Student: The target is a Thermococcus type IV restriction endonuclease Mrr domain-containing protein: MSPIKVKTLTRQIIALADELGFKAVPEYRTPDGTRIDVAILESEEKVLAIELEASFKWFPQRVLYDVVKAHRAGFPELWIVTPFKASPGWVLSYAEEIGLRVRLIDEKETLGELGTFLGRSVFLPGDQV

The starting design is a 78-residue minibinder: SALRAYLLKAIEIVKENRYSENFPDIAQDVSGKVLLLVGLEMDMEKTEEFMRKALEAGADADKVIALYRETLREVDAQ

In silico complex, binder last:
Amino acid sequence: MSPIKVKTLTRQIIALADELGFKAVPEYRTPDGTRIDVAILESEEKVLAIELEASFKWFPQRVLYDVVKAHRAGFPELWIVTPFKASPGWVLSYAEEIGLRVRLIDEKETLGELGTFLGRSVFLPGDQV
Amino acid sequence: SALRAYLLKAIEIVKENRYSENFPDIAQDVSGKVLLLVGLEMDMEKTEEFMRKALEAGADADKVIALYRETLREVDAQ
Repeated sequence: MSPIKVKTLTRQIIALADELGFKAVPEYRTPDGTRIDVAILESEEKVLAIELEASFKWFPQRVLYDVVKAHRAGFPELWIVTPFKASPGWVLSYAEEIGLRVRLIDEKETLGELGTFLGRSVFLPGDQV
Repeated sequence: SALRAYLLKAIEIVKENRYSENFPDIAQDVSGKVLLLVGLEMDMEKTEEFMRKALEAGADADKVIALYRETLREVDAQ
């Protein structure tokens, strides 16, 4: 993922979240002093952490670091936006053990998935039972 | 602690497998599990430091063992 695509996608994420009534904070500073690429909030509630990952080298360690960041910051869900098609299954198993929902999202699918995810949160807040 | 117990096992795993053709994958998996446990039991500064050192060490067994031993000492100091 090129630096230009990262900037563009980040702006698009922010615009979509705002349009749907959510706050998107780029470079979100956590209480631990770390930064998350984009945090999606609803009022004061942490909804989604998003990390844009383009690197091939030691990808699983970077994903695990992102998992630790999001978990310690109190997010219920983390998206790793990546051009890679393979999902490292053992990373997902570890995330499940600590109660964090993790998805690897293709960069081209990110806005569509975000619209669906946030749109369900806005339109159908209690219709499941 | 789960981190301390796993660090002891992790050192033995690296020693037993350092000459295996699969060692790079083994080291990556073991360091990944240590990183997660560091993130659960220690502060984020230590977690980031461990990640950077693990990436630098790669599949160099001596560096990996040294990192795990350093981390074990840090666990025992808290």

How does it sit?

Tutor: Its second and third helices lie against a mostly helical target surface that includes Gln61, Tyr65, Arg72 and Tyr94. Every structure and outcome here is a computed view of the interface, not a laboratory measurement.

Student: Binder Met44 packs against target Asp32, Thr34, Tyr65, Val68, Lys69 and Arg72. What is the impact of Met44 to Trp?

Tutor: Predicted binding strength decreases, and the binder has no reliable placement. A rigid indole probably fits poorly where flexible methionine nestles.

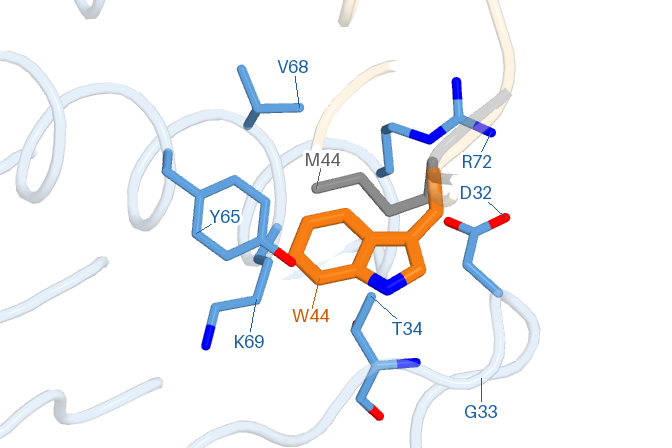
Met44 to Trp, overlaid on the earlier pose near target Tyr65 and Arg72, with the old side chain gray, the new orange and target residues blue. Each close-up shows one of several predicted models, with close polar atoms joined by dashes; the description keeps to bonds found in a majority of the models.

Student: Binder Glu48 rests against target Tyr65. Does binding survive Glu48 to Gln intact?

Tutor: No, it is predicted to weaken, and the pose becomes uncertain. Glutamine is similar in size, so the negative charge may matter.

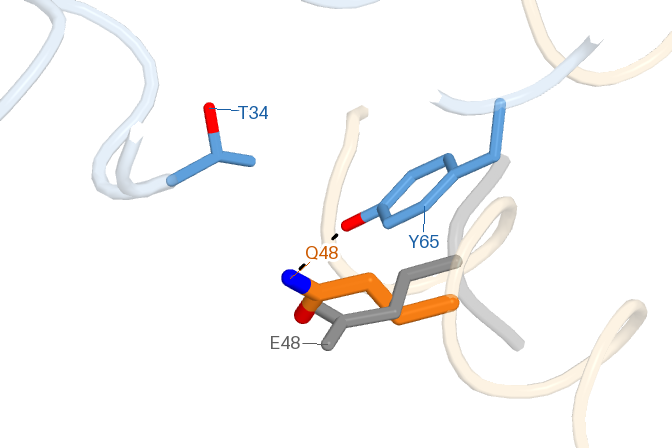
Glu48 to Gln, beside target Thr34 and Tyr65.

Student: If that same Tyr65 neighbour changes by Glu48 to Met, which way would binding move?

Tutor: Downward, most likely, with no dependable pose predicted. A hydrophobic replacement also falls short, again suggesting a role for the carboxylate.

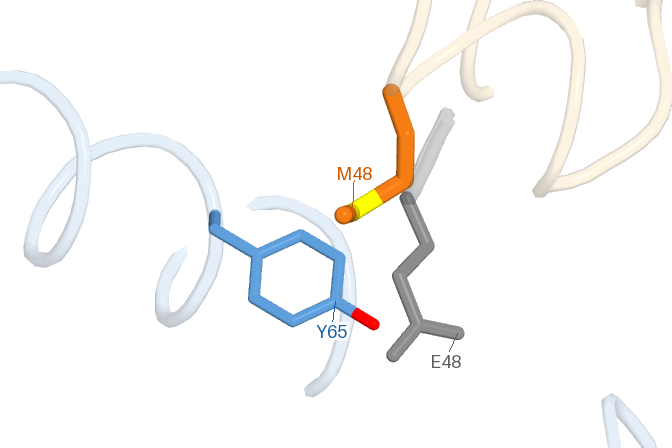
Glu48 to Met, beside target Tyr65.

Student: Binder Met51 also touches target Tyr65. Does Met51 to Ile impair binding?

Tutor: Yes, modelled binding is impaired, and the placement is unclear. Shorter, branched isoleucine may not reach around the ring as methionine does.

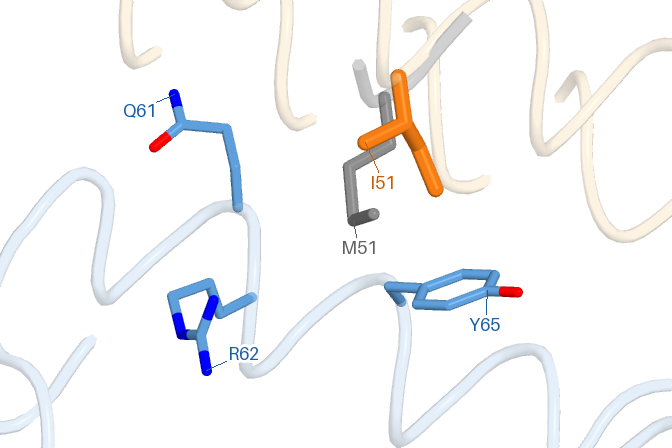
Met51 to Ile, near target Gln61, Arg62 and Tyr65.

Student: Binder Gln28 contacts target Pro60 and has a backbone hydrogen bond with Gln61. Does Gln28 to Val damage binding?

Tutor: It does; predicted binding suffers, and no clear pose emerges. Valine's shorter reach or lower helix preference could be responsible.

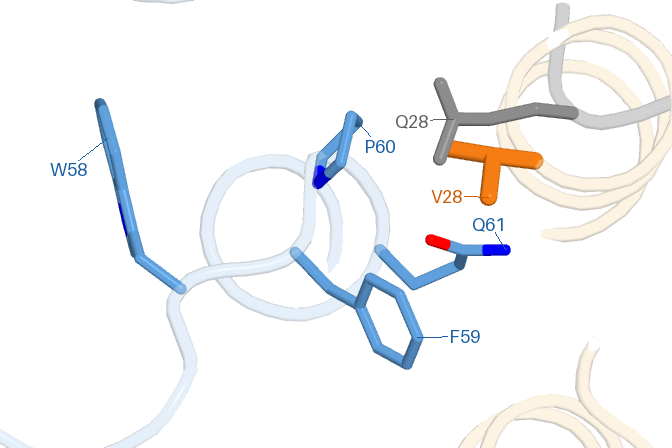
Gln28 to Val, near target Pro60 and Gln61.

Student: Binder Ser31 only grazes target Gln61. What does Ser31 to Phe do?

Tutor: Computed binding strength decreases, without a trustworthy pose. There may be too little room for a ring.

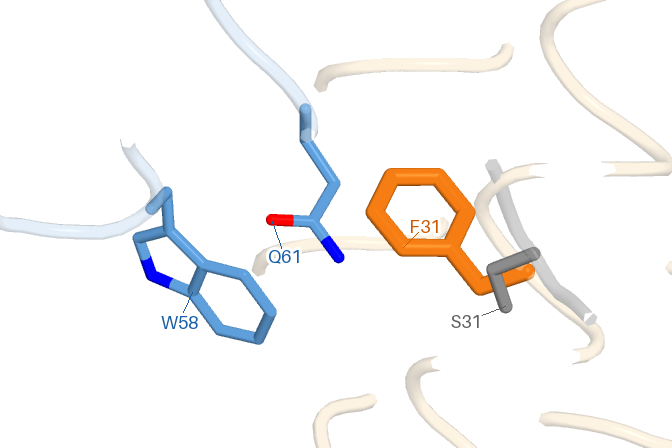
Ser31 to Phe, near target Trp58 and Gln61.

Student: Binder Leu55 lies against target Trp58 and Gln61. Does binding survive Leu55 to Met?

Tutor: Yes, it is predicted to stay about level. Methionine makes no lasting target contact, suggesting that leucine's packing is dispensable. The starting design remains the running best.

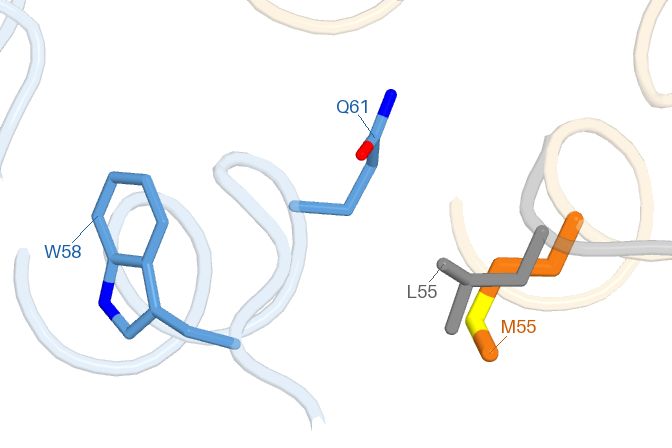
Leu55 to Met, near target Trp58 and Gln61.

Student: Suppose the running best acquires Leu55 to Asn there, plus Asp43 to Ser in a binder loop that brushes target Arg72. Where would binding move?

Tutor: Upward, the prediction says, so both mutations carry forward. Ser43 still brushes Arg72, and Asn55 just reaches target Gln61. Binder Glu48 gains a hydrogen bond to target Tyr65, while binder Gln28 loses its backbone bond with Gln61. The new bond may help, but neither mutation can be credited alone.

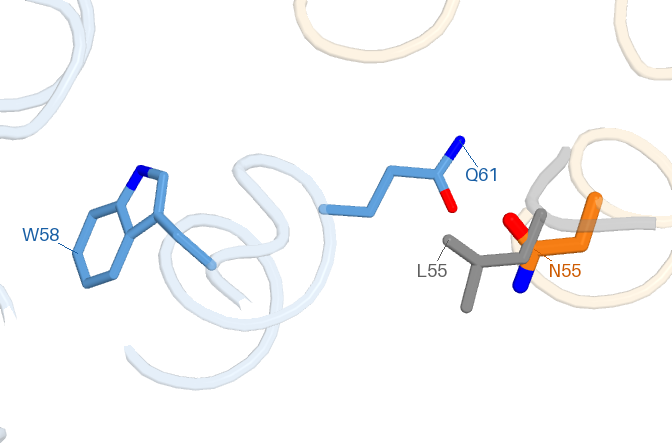
Leu55 to Asn, near target Trp58 and Gln61.

Student: Binder Leu36 now contacts target Leu64, Val67 and Tyr94, and Met44 keeps its niche. Does Leu36 to Phe with Met44 to Tyr impair binding?

Tutor: Yes, predicted binding is severely impaired, with no credible pose. Either ring could crowd the interface; this design cannot separate their effects.

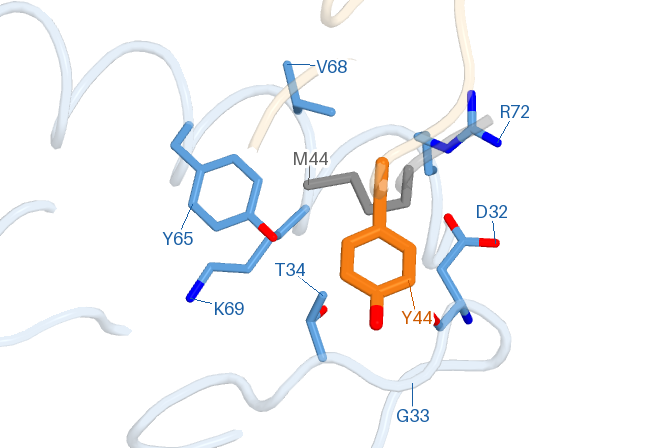
Met44 to Tyr, among target Asp32, Tyr65 and Arg72.

Student: Binder Gly39 has a backbone hydrogen bond with target Arg72, which Met44 also touches. Assess whether Gly39 to Ala with Met44 to Leu damages binding.

Tutor: It does; modelled binding suffers greatly, and the placement is unresolved. The added methyl, leucine's branching or both might disturb the fit.

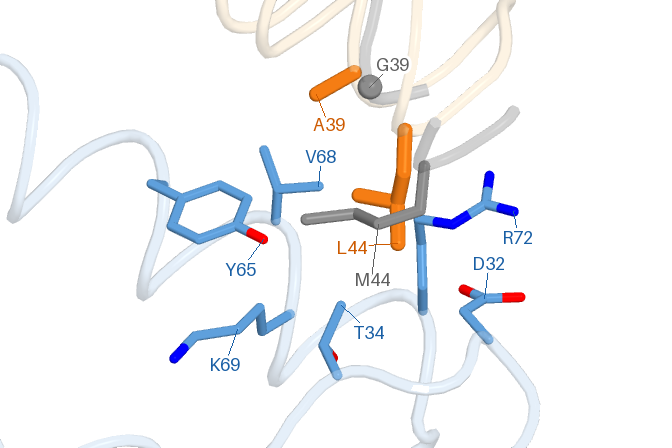
Met44 to Leu and Gly39 to Ala, near target Tyr65, Val68 and Arg72.

Student: What is the impact of Gly39 to Ala alone, at that Arg72 contact?

Tutor: Predicted binding strength falls sharply, again without a settled pose. Even a methyl probably blocks the helix's close approach. Alanine alone is enough for a large loss, so leucine's effect at position 44 remains unknown.

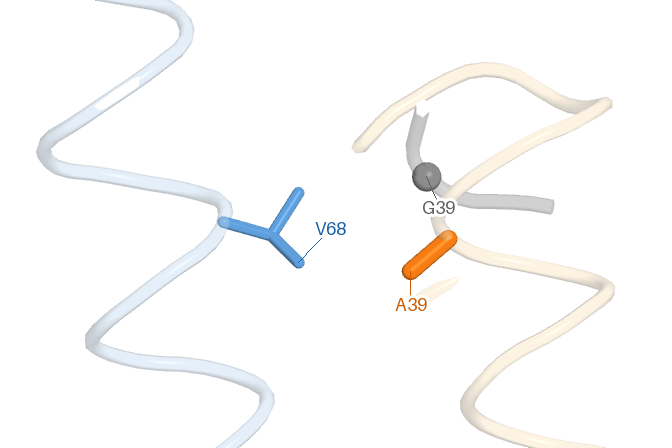
Gly39 to Ala, beside target Val68.

Student: Does binding survive Met44 to Phe, in the niche lined by target Tyr65 and Val68?

Tutor: No, it is expected to weaken greatly, and the binder cannot be placed reliably. Every design with an aromatic here fares worse, suggesting a space suited to a slender, flexible chain.

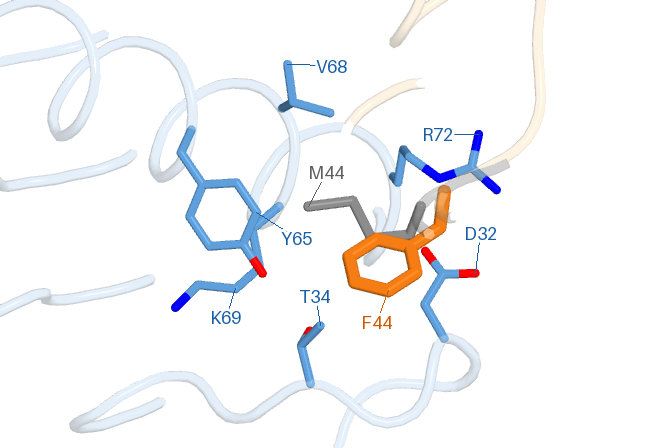
Met44 to Phe, among target Thr34, Tyr65 and Val68.

Student: Binder Leu40 sits against target Tyr94 and Ile98. If the running best acquires Leu40 to Val, which way would binding go?

Tutor: Upward in the prediction, making this the running best. Val40 keeps only Ile98, but binder Lys33 now meets target Tyr94 and binder Thr47 meets target Val68. Binder Leu35 loses its packing with target Gln61. The smaller side chain may let the helices settle better.

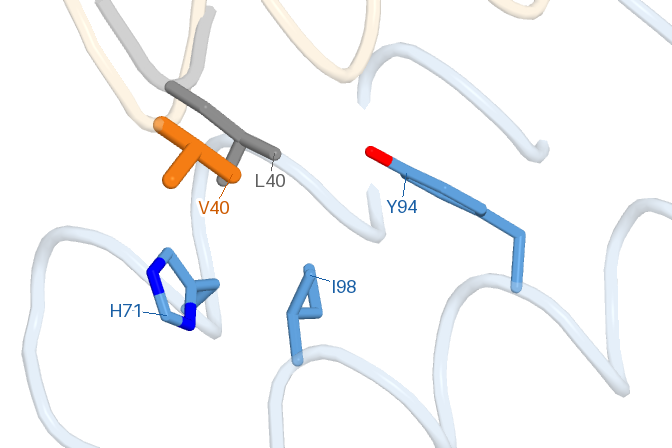
Leu40 to Val, near target His71, Tyr94 and Ile98.

Student: Binder Asp29 leans on target Trp90. Does Asp29 to Gln impair binding?

Tutor: No, it improves predicted binding and is kept. Gln29 retains Trp90 and adds a backbone hydrogen bond with target Tyr94. Binder Lys33 gains a salt bridge to target Glu97, binder Leu36 trades target Leu64 and Val67 for Ile98, and binder Asn55 loses a hydrogen bond to target Gln61. Longer reach and less negative charge near Glu97 may both help.

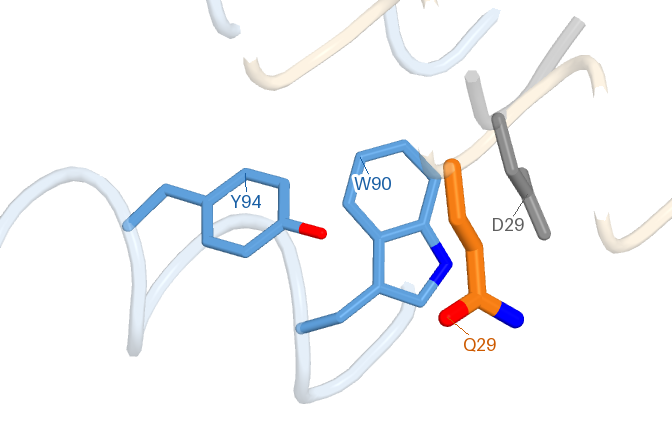
Asp29 to Gln, beside target Trp90 and Tyr94.

Student: With binder Leu36 against target Tyr94 and Ile98, does Leu36 to Arg damage binding?

Tutor: It does; computed binding suffers heavily. Arg36 keeps only Tyr94. The salt bridge disappears, as do binder Thr47's contact with target Val68 and binder Glu48's hydrogen bond to target Tyr65. Binder Gln28 and Met44 regain contacts with target Gln61 and Arg72, respectively. A charge in this hydrophobic patch probably shifts the whole interface.

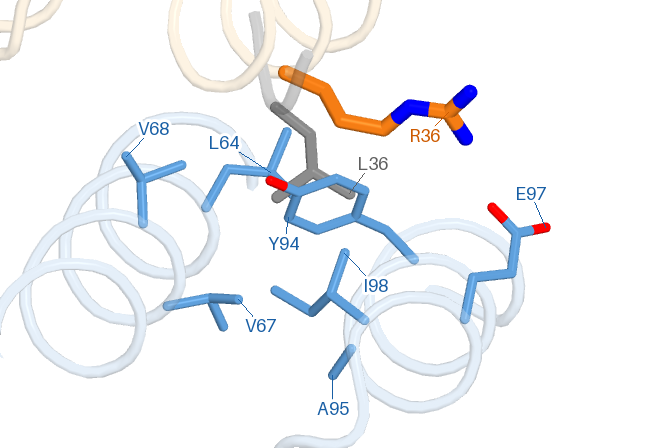
Leu36 to Arg, near target Leu64, Tyr94 and Ile98.

Student: Binder Leu35 lightly touches target Gln61, Leu64, Tyr65 and Val68. How does Leu35 to Phe affect binding?

Tutor: Predicted binding strength is about the same, so the running best stands. Phe35 presses against Leu64, Tyr65 and Val68, but binder Gln28 loses target Pro60, and binder Met44 swaps target Lys69 for Arg72. The gains and losses may cancel.

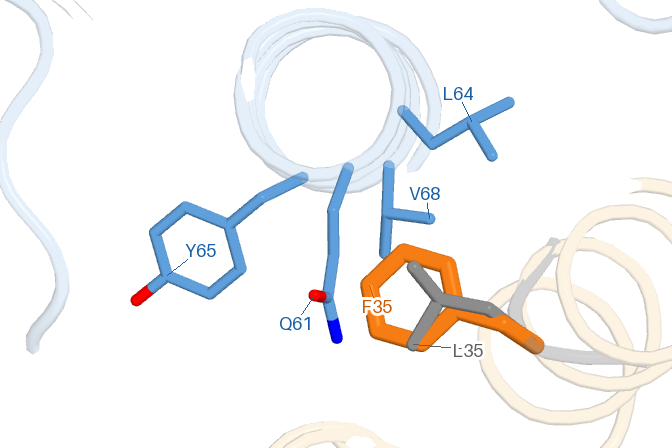
Leu35 to Phe, near target Leu64, Tyr65 and Val68.

Student: Which design is best overall?

Tutor: The one carrying Asp29 to Gln, Leu40 to Val, Asp43 to Ser and Leu55 to Asn: SALRAYLLKAIEIVKENRYSENFPDIAQQVSGKVLLLVGVEMSMEKTEEFMRKANEAGADADKVIALYRETLREVDAQ

It is predicted to bind far better than the start, with a confidently modelled interface.

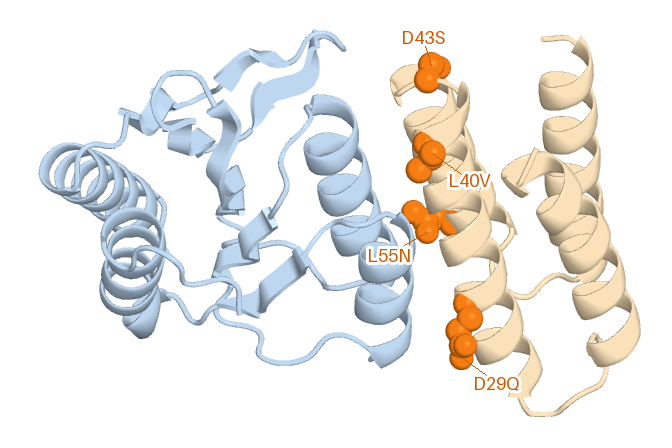
The final complex, with the target pale blue, the binder pale orange and side chains that differ from the start as orange spheres.

Student: What does this target want from a binder?

Tutor: Around target Tyr65, the predictions favor flexible methionines at binder positions 44 and 51 and a hydrogen-bonding glutamate at 48. Nearby, binder Thr47 meets target Val68, while binder Gly39 and Met42 make backbone hydrogen bonds with target Arg72.

Along the target helix bearing Trp90, Tyr94 and Ile98, they favor neutral glutamine at binder position 29, hydrophobic leucine at 36 and compact valine at 40, with Lys33 pairing with target Glu97. Binder Gln28 spans target Pro60 and Trp90. Ser43 and Asn55 are supported only as a pair.

They disfavor aromatics at binder positions 31 and 44, valine at 28, isoleucine at 51, losing the carboxylate at 48, arginine at 36 and even an added methyl at 39.